User: The target is the serine/threonine-protein kinase RsbW from Clostridia: MNSNTVDLHIPGGESMRLVARLATVGYIASAGLTLDEAEDMKIAVAEALGAVGGERLHVQFSTADGAVEIAVVGDGKGRPREEVESEIARYVLRSLADEVEIEENGAGQIGSIRMKKRLSGGA

The starting nanobody, numbered sequentially along its chain: QVQLQQSGGGLVQAGGSLRLSCAASGRTSGIYAMGWFRQAPGKEREFVGGISSSSGFTTYADSVRGRFTISRDDAKATVYLQMNSLKPEDTAVYYCATKIYDDSRGYGISYDIWGQGTQVTVSS

This is the structural model for those sequences.
Amino acid sequence: MNSNTVDLHIPGGESMRLVARLATVGYIASAGLTLDEAEDMKIAVAEALGAVGGERLHVQFSTADGAVEIAVVGDGKGRPREEVESEIARYVLRSLADEVEIEENGAGQIGSIRMKKRLSGGA
Amino acid sequence: QVQLQQSGGGLVQAGGSLRLSCAASGRTSGIYAMGWFRQAPGKEREFVGGISSSSGFTTYADSVRGRFTISRDDAKATVYLQMNSLKPEDTAVYYCATKIYDDSRGYGISYDIWGQGTQVTVSS
Repeated sequence: MNSNTVDLHIPGGESMRLVARLATVGYIASAGLTLDEAEDMKIAVAEALGAVGGERLHVQFSTADGAVEIAVVGDGKGRPREEVESEIARYVLRSLADEVEIEENGAGQIGSIRMKKRLSGGA
Repeated sequence: QVQLQQSGGGLVQAGGSLRLSCAASGRTSGIYAMGWFRQAPGKEREFVGGISSSSGFTTYADSVRGRFTISRDDAKATVYLQMNSLKPEDTAVYYCATKIYDDSRGYGISYDIWGQGTQVTVSS
């Protein structure tokens, strides 16, 4: 793992998801994204935090190989989401990030989301 | 607050076309995506297609790809669903939905607003 990795382990309640949102803003501000890239990633993380269920969450921020990667991983213990809500999340995330990996748990819920945005200024 | 006004819909014979509209009003600057969903009697609601506000990127469910087209009019904050080559299987209540990002408190929250739905009936 590179030296620019930040790992956040939080309870999944709404007040602690706020901590993850603040951490996202702070991390992205220093990551070298353009204004538009930064806005896309902030929105993508907000969507991901709403889509991934769990009593505990692991949020990882990293910058490597000319890209910012943010992952949201749940513990699978949240209440089920409706499939239509999951389809909105998939569609939206793919429109905002350059690469998106979405993994479902055994109940068809979104268990983790990994999003990558390449730095356009780093070419 | 964002409000959605859906219009269009109705009865059409198989093979026909309809155009649905979804106009957003209120504080629309936070809208980052709009989508169309449908629910047939006795079935779960399913995704039809969507459009990103930032890029205009569209995606479609396999069942409608090539027959339905999403477009937008940014000046009117309105998204359209053009439905061609309609089949009886397309009979459903169609909903538009928007995703809204609100960062007024220094961090972002995303949430959904749904339209009330409009009936589309395709007769054989």

Advisor: All structures and effects of swaps discussed here come from computational predictions, not measurements.

User: The binder's Gly50 makes a backbone hydrogen bond to target Tyr91, and its Tyr101 rests against target Lys42, Ile43 and Ala46. Is G50V with Y101G favourable for binding?

Advisor: No, it is predicted to be unfavourable, and no reliable pose emerges. Losing the ring could remove packing, and valine could crowd its neighbours, but the effects can't be separated.

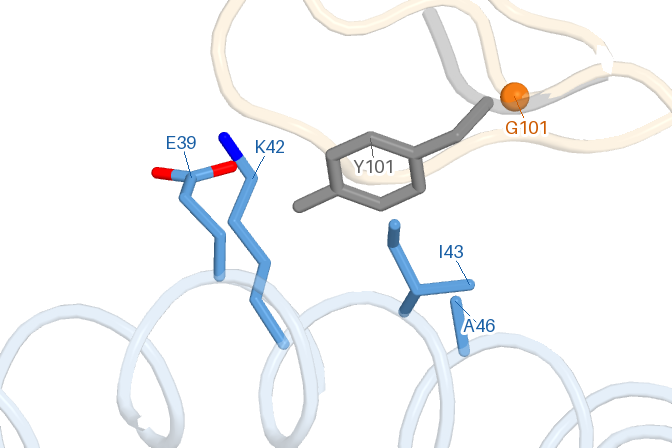
Y101G near Lys42, Ile43 and Ala46, with the old side chain gray, the new one orange and target residues blue. Here and below, any dashes link polar atoms that lie close in one sampled model; some don't hold up in repeat predictions, and the text doesn't count them.

User: In CDR2, Ile51's backbone bonds to target Tyr91, while Ser52 grazes Tyr91 and Ser95. Does binding survive I51W with S52Y intact?

Advisor: No, predicted binding weakens, with no dependable pose. Two large aromatics may be too much bulk here.

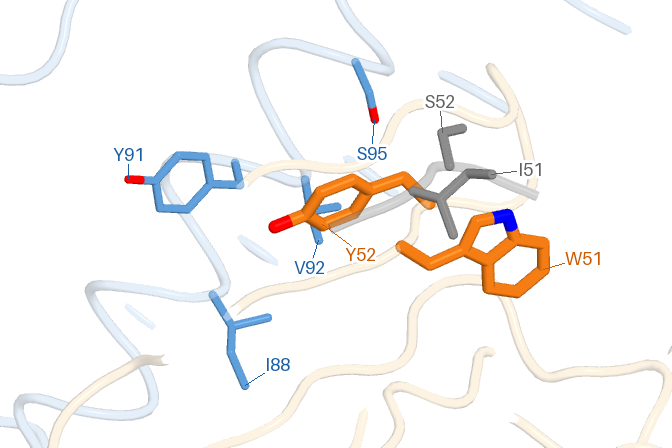
I51W and S52Y near target Tyr91, Val92 and Ser95.

User: Would I51L with I109Q loosen the grip? Ile51 has that backbone bond, and CDR3's Ile109 skims target Arg21.

Advisor: No, the modelled grip tightens greatly, and this variant becomes the template. Leu51 and Gln109 only brush target Tyr91 and Arg21, respectively. However, the binder's Met34 backbone now bonds to Tyr91, and its Ser52 to target Ser95. The binder may sit better, though neither swap can be credited alone.

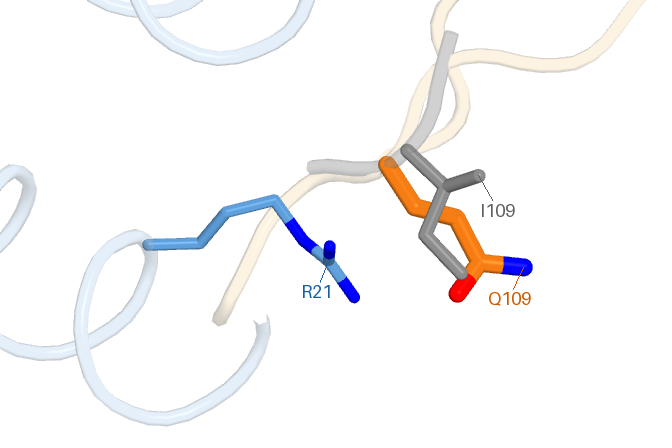
I109Q beside target Arg21.

User: Gly108 in CDR3 hydrogen-bonds to target Arg21 through its backbone. Would you keep G108P or drop it?

Advisor: Drop it; predicted binding suffers badly, and the pose is uncertain. Proline restricts the backbone, perhaps preventing the shape this loop needs.

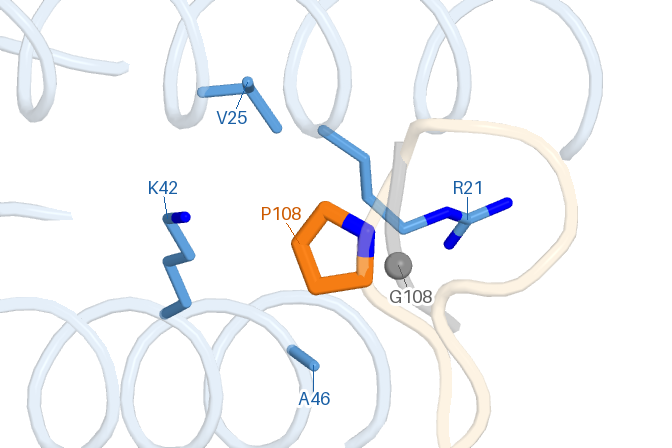
G108P near target Arg21, Val25, Lys42 and Ala46.

User: The binder's Tyr107 lies against target Leu18 and Leu22. Is binding better or worse after Y107H?

Advisor: Much worse, the prediction says, with no trustworthy placement. Smaller and more polar, histidine probably suits those leucines poorly.

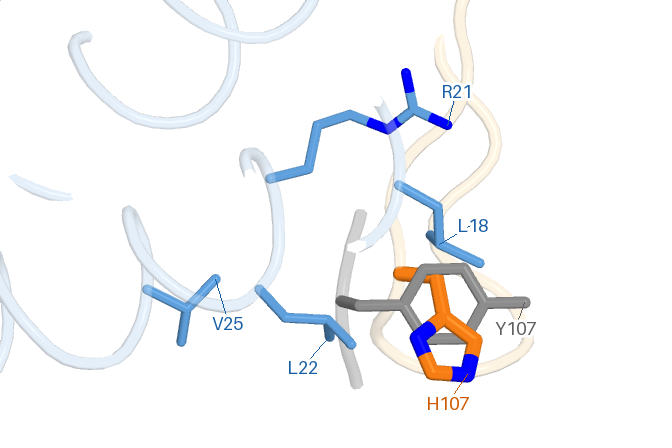
Y107H near target Leu18, Arg21 and Leu22.

User: Returning to Gly108 and its bond to target Arg21, how would G108Q fare against the template?

Advisor: Likely far worse, without a settled pose. Since both proline and glutamine do poorly, the loop may need glycine's small size or backbone freedom.

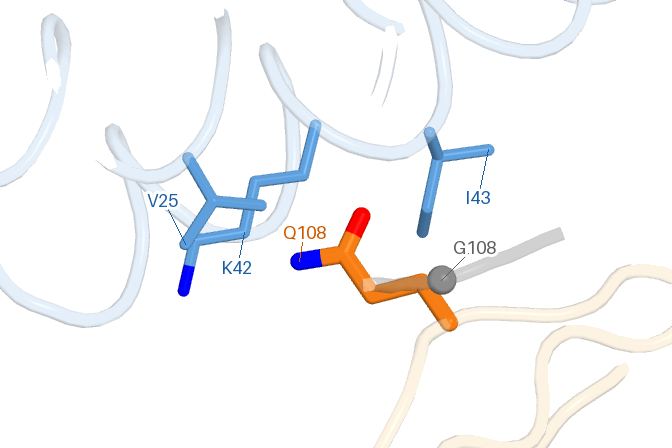
G108Q near target Val25, Lys42 and Ile43.

User: Is Y101H favourable, at the CDR3 tyrosine that meets target Lys42, Ile43 and Ala46?

Advisor: No, it is computed to be strongly unfavourable, and yields no reliable pose. Histidine may cover this largely nonpolar patch less well.

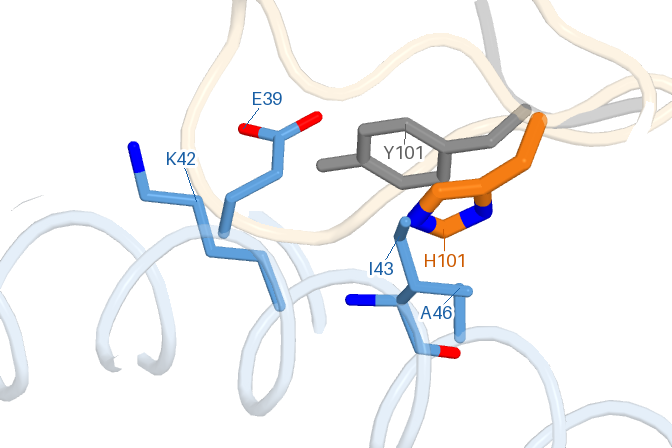
Y101H laid onto the template's pose, near target Lys42, Ile43 and Ala46.

User: CDR3's Lys99 forms salt bridges with target Glu47 and Glu85 and touches Ile88. Does binding survive K99Y together with Y101D, which replaces that same tyrosine?

Advisor: No, expected binding falls sharply, with no convincing pose. The variant removes a positive charge between glutamates and puts an acid near target Glu39; either could hurt.

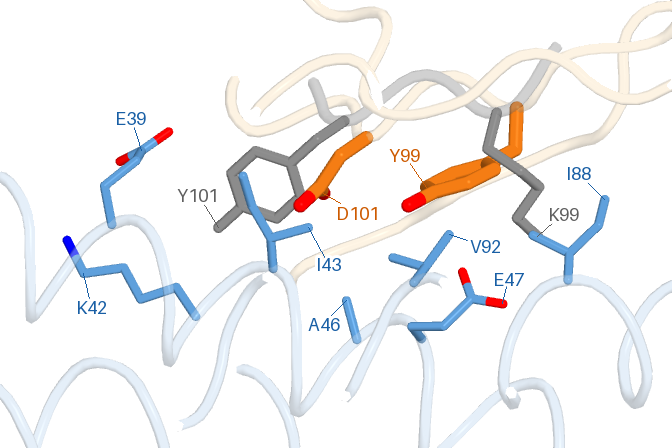
K99Y and Y101D laid onto the template's pose, near target Glu39, Ile43, Glu47 and Ile88.

User: Tyr32 in CDR1 contacts target Ile43 and Val92 and hydrogen-bonds to Glu47. Would Y32L lose grip?

Advisor: Yes, the predicted grip loosens greatly, leaving the pose unresolved. Leucine is hydrophobic, but its side chain cannot make that hydrogen bond.

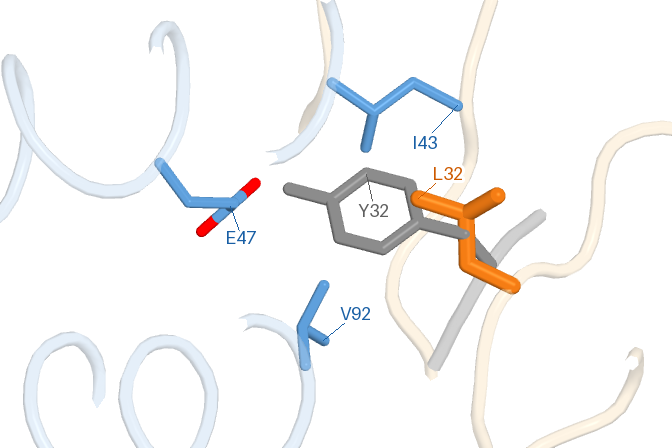
Y32L near target Ile43, Glu47 and Val92.

User: And Y32I, facing the same three target residues: keep or drop?

Advisor: Drop it; modelled binding suffers heavily, again without a reliable pose. Both aliphatic swaps suggest a need for tyrosine's ring, its hydroxyl or both.

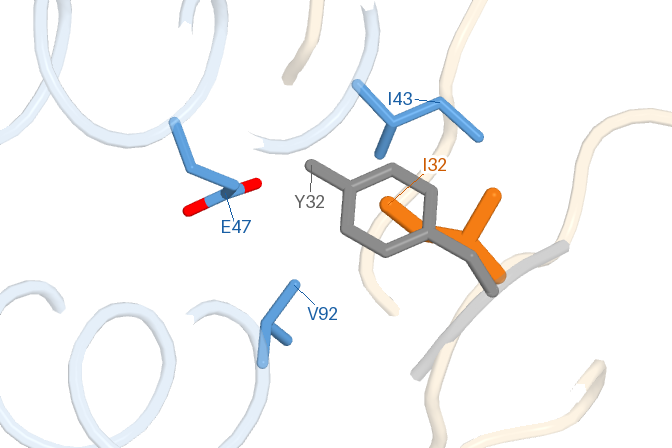
Y32I near target Ile43, Glu47 and Val92.

User: CDR1's Gly35 makes only glancing contact with target Tyr91. Better or worse after G35N?

Advisor: Better in the prediction, so this becomes the template. Asn35 nestles against Tyr91 and hydrogen-bonds to it, probably filling space that glycine leaves empty. The binder's Phe57 and Leu51 backbone also engage Tyr91, and its Phe47 reaches target Ile88. Meanwhile, its Met34 bond disappears, and its Phe37 leaves target Val84.

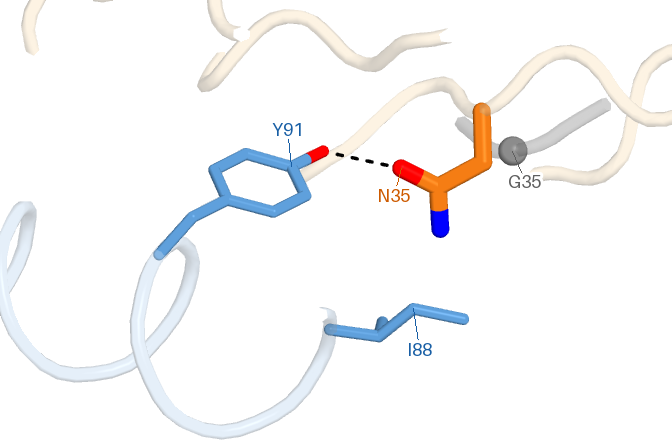
G35N beside target Ile88 and Tyr91.

User: The binder's Ser52 hydrogen-bonds to target Ser95. How would S52R compare with the template?

Advisor: Likely far worse. Arg52 gains a salt bridge to target Asp40 and leans on Ser95 and Leu96, but the serine's hydrogen bond is gone. As in the variant containing Tyr52, bulk may be the problem, though the contacts don't show this.

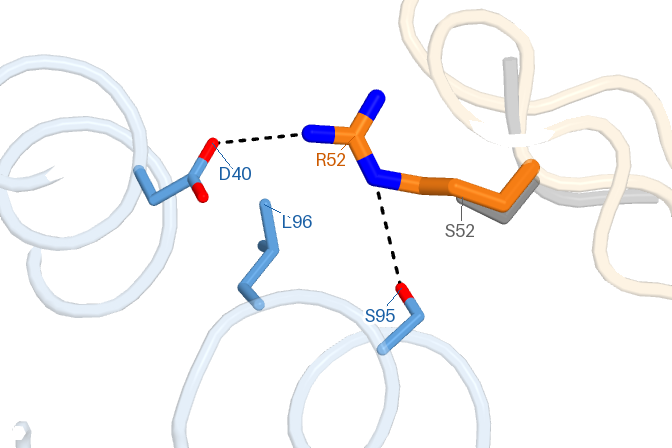
S52R near target Asp40, Ser95 and Leu96.

User: Phe57 in CDR2 sits against target Tyr91. Is F57K favourable?

Advisor: No, it is predicted to be unfavourable. The binder adopts a different pose, with Lys57 bonding to the backbone of target Arg94 and Ala97 and touching Asp98. These contacts apparently don't replace the aromatic packing.

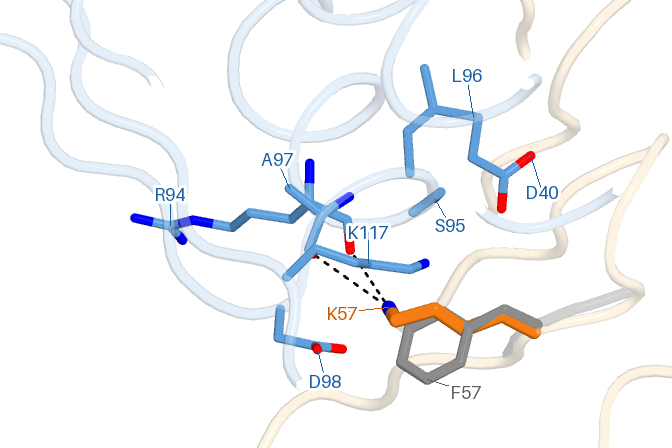
F57K near target Arg94, Ala97 and Asp98, with the old binder laid onto the new pose.

User: Does binding survive Y101L intact, given Tyr101's contacts with target Lys42, Ile43 and Ala46?

Advisor: No, computed binding weakens. The pose shifts, and Leu101 retains only Ile43. Leucine costs less than histidine does, which suggests that this patch favours a side chain both hydrophobic and broad.

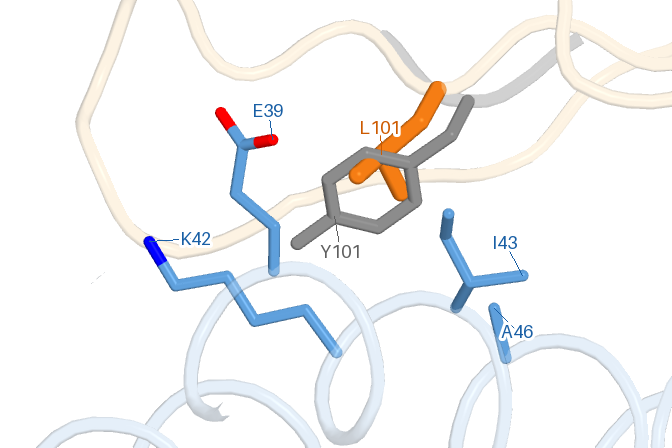
Y101L near target Lys42, Ile43 and Ala46.

User: CDR2's Thr59 also touches target Tyr91. Would T59F loosen the grip?

Advisor: Yes, the modelled grip loosens greatly. The binder lands differently, with Phe59 against target Arg94 instead. There may be no room for another ring beside Tyr91.

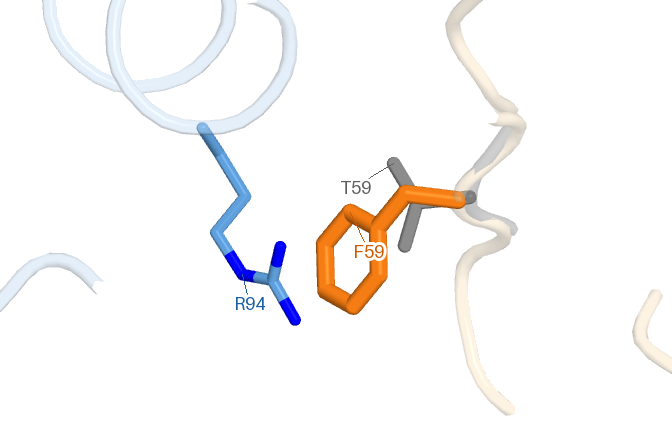
T59F beside target Arg94, with the old binder laid onto the new pose.

User: Asp112 in CDR3 has no consistent target contact. Keep D112L or drop it?

Advisor: Keep it as the template; predicted binding improves. Leu112 only brushes target Val84, Glu85 and Ile88, so the gain may come from removing an acid near Glu85. The binder's Lys99 regains its salt bridge to Glu85, its Phe37 returns to Val84, and its Asn35 reaches Ile88 as its Phe47 lets go.

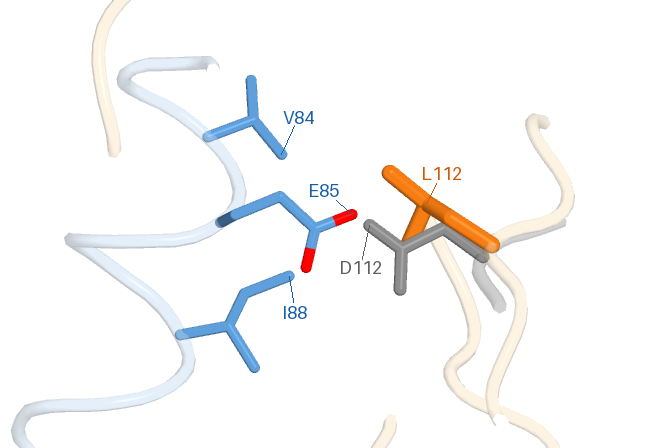
D112L near target Val84, Glu85 and Ile88.

User: CDR1's Ala33 lightly touches target Tyr91 and Val92. Better or worse after A33I?

Advisor: Much worse, by prediction, with no dependable pose. The gap there may be too tight for a branched side chain.

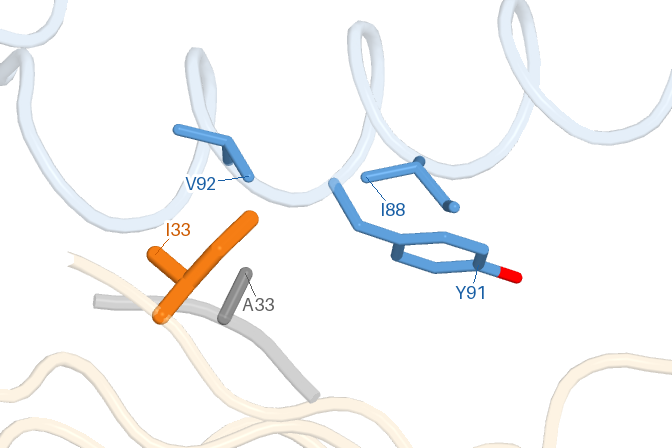
A33I near target Ile88, Tyr91 and Val92.

User: Which design comes out best, and what does this target want?

Advisor: The best carries G35N, I51L, I109Q and D112L. It has a confidently modelled interface and is predicted to bind far better than the start: QVQLQQSGGGLVQAGGSLRLSCAASGRTSGIYAMNWFRQAPGKEREFVGGLSSSSGFTTYADSVRGRFTISRDDAKATVYLQMNSLKPEDTAVYYCATKIYDDSRGYGQSYLIWGQGTQVTVSS

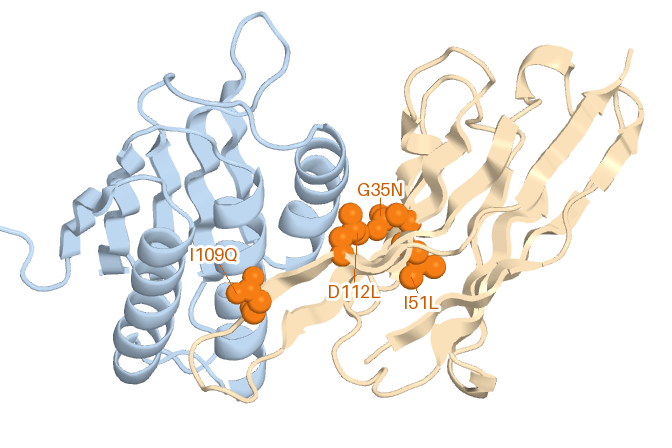
The final complex, with the target pale blue, the binder pale orange and the changed side chains as orange spheres.

The predictions favour surrounding the target's helical Tyr91 with the binder's Asn35, Phe57 and Thr59, joined by its Phe47 and Leu51 backbone. Nearby binder positions appear to need small side chains: alanine at 33, and serine at 52 to bond with target Ser95.

They also favour three binder tyrosines: Tyr32 for packing and its bond to target Glu47, Tyr101 across target Lys42, Ile43 and Ala46, and Tyr107 against target Leu18 and Leu22. The binder's Gly108 backbone and Gln109 bond to target Arg21. Its Lys99 pairs with target Glu47 and Glu85, although that lysine is never swapped alone, and leucine is preferred over aspartate at binder position 112.

The predictions argue against shrinking those tyrosines, replacing Gly108 or Phe57, and adding bulk at binder positions 33, 52 or 59, even when a larger residue offers a new salt bridge.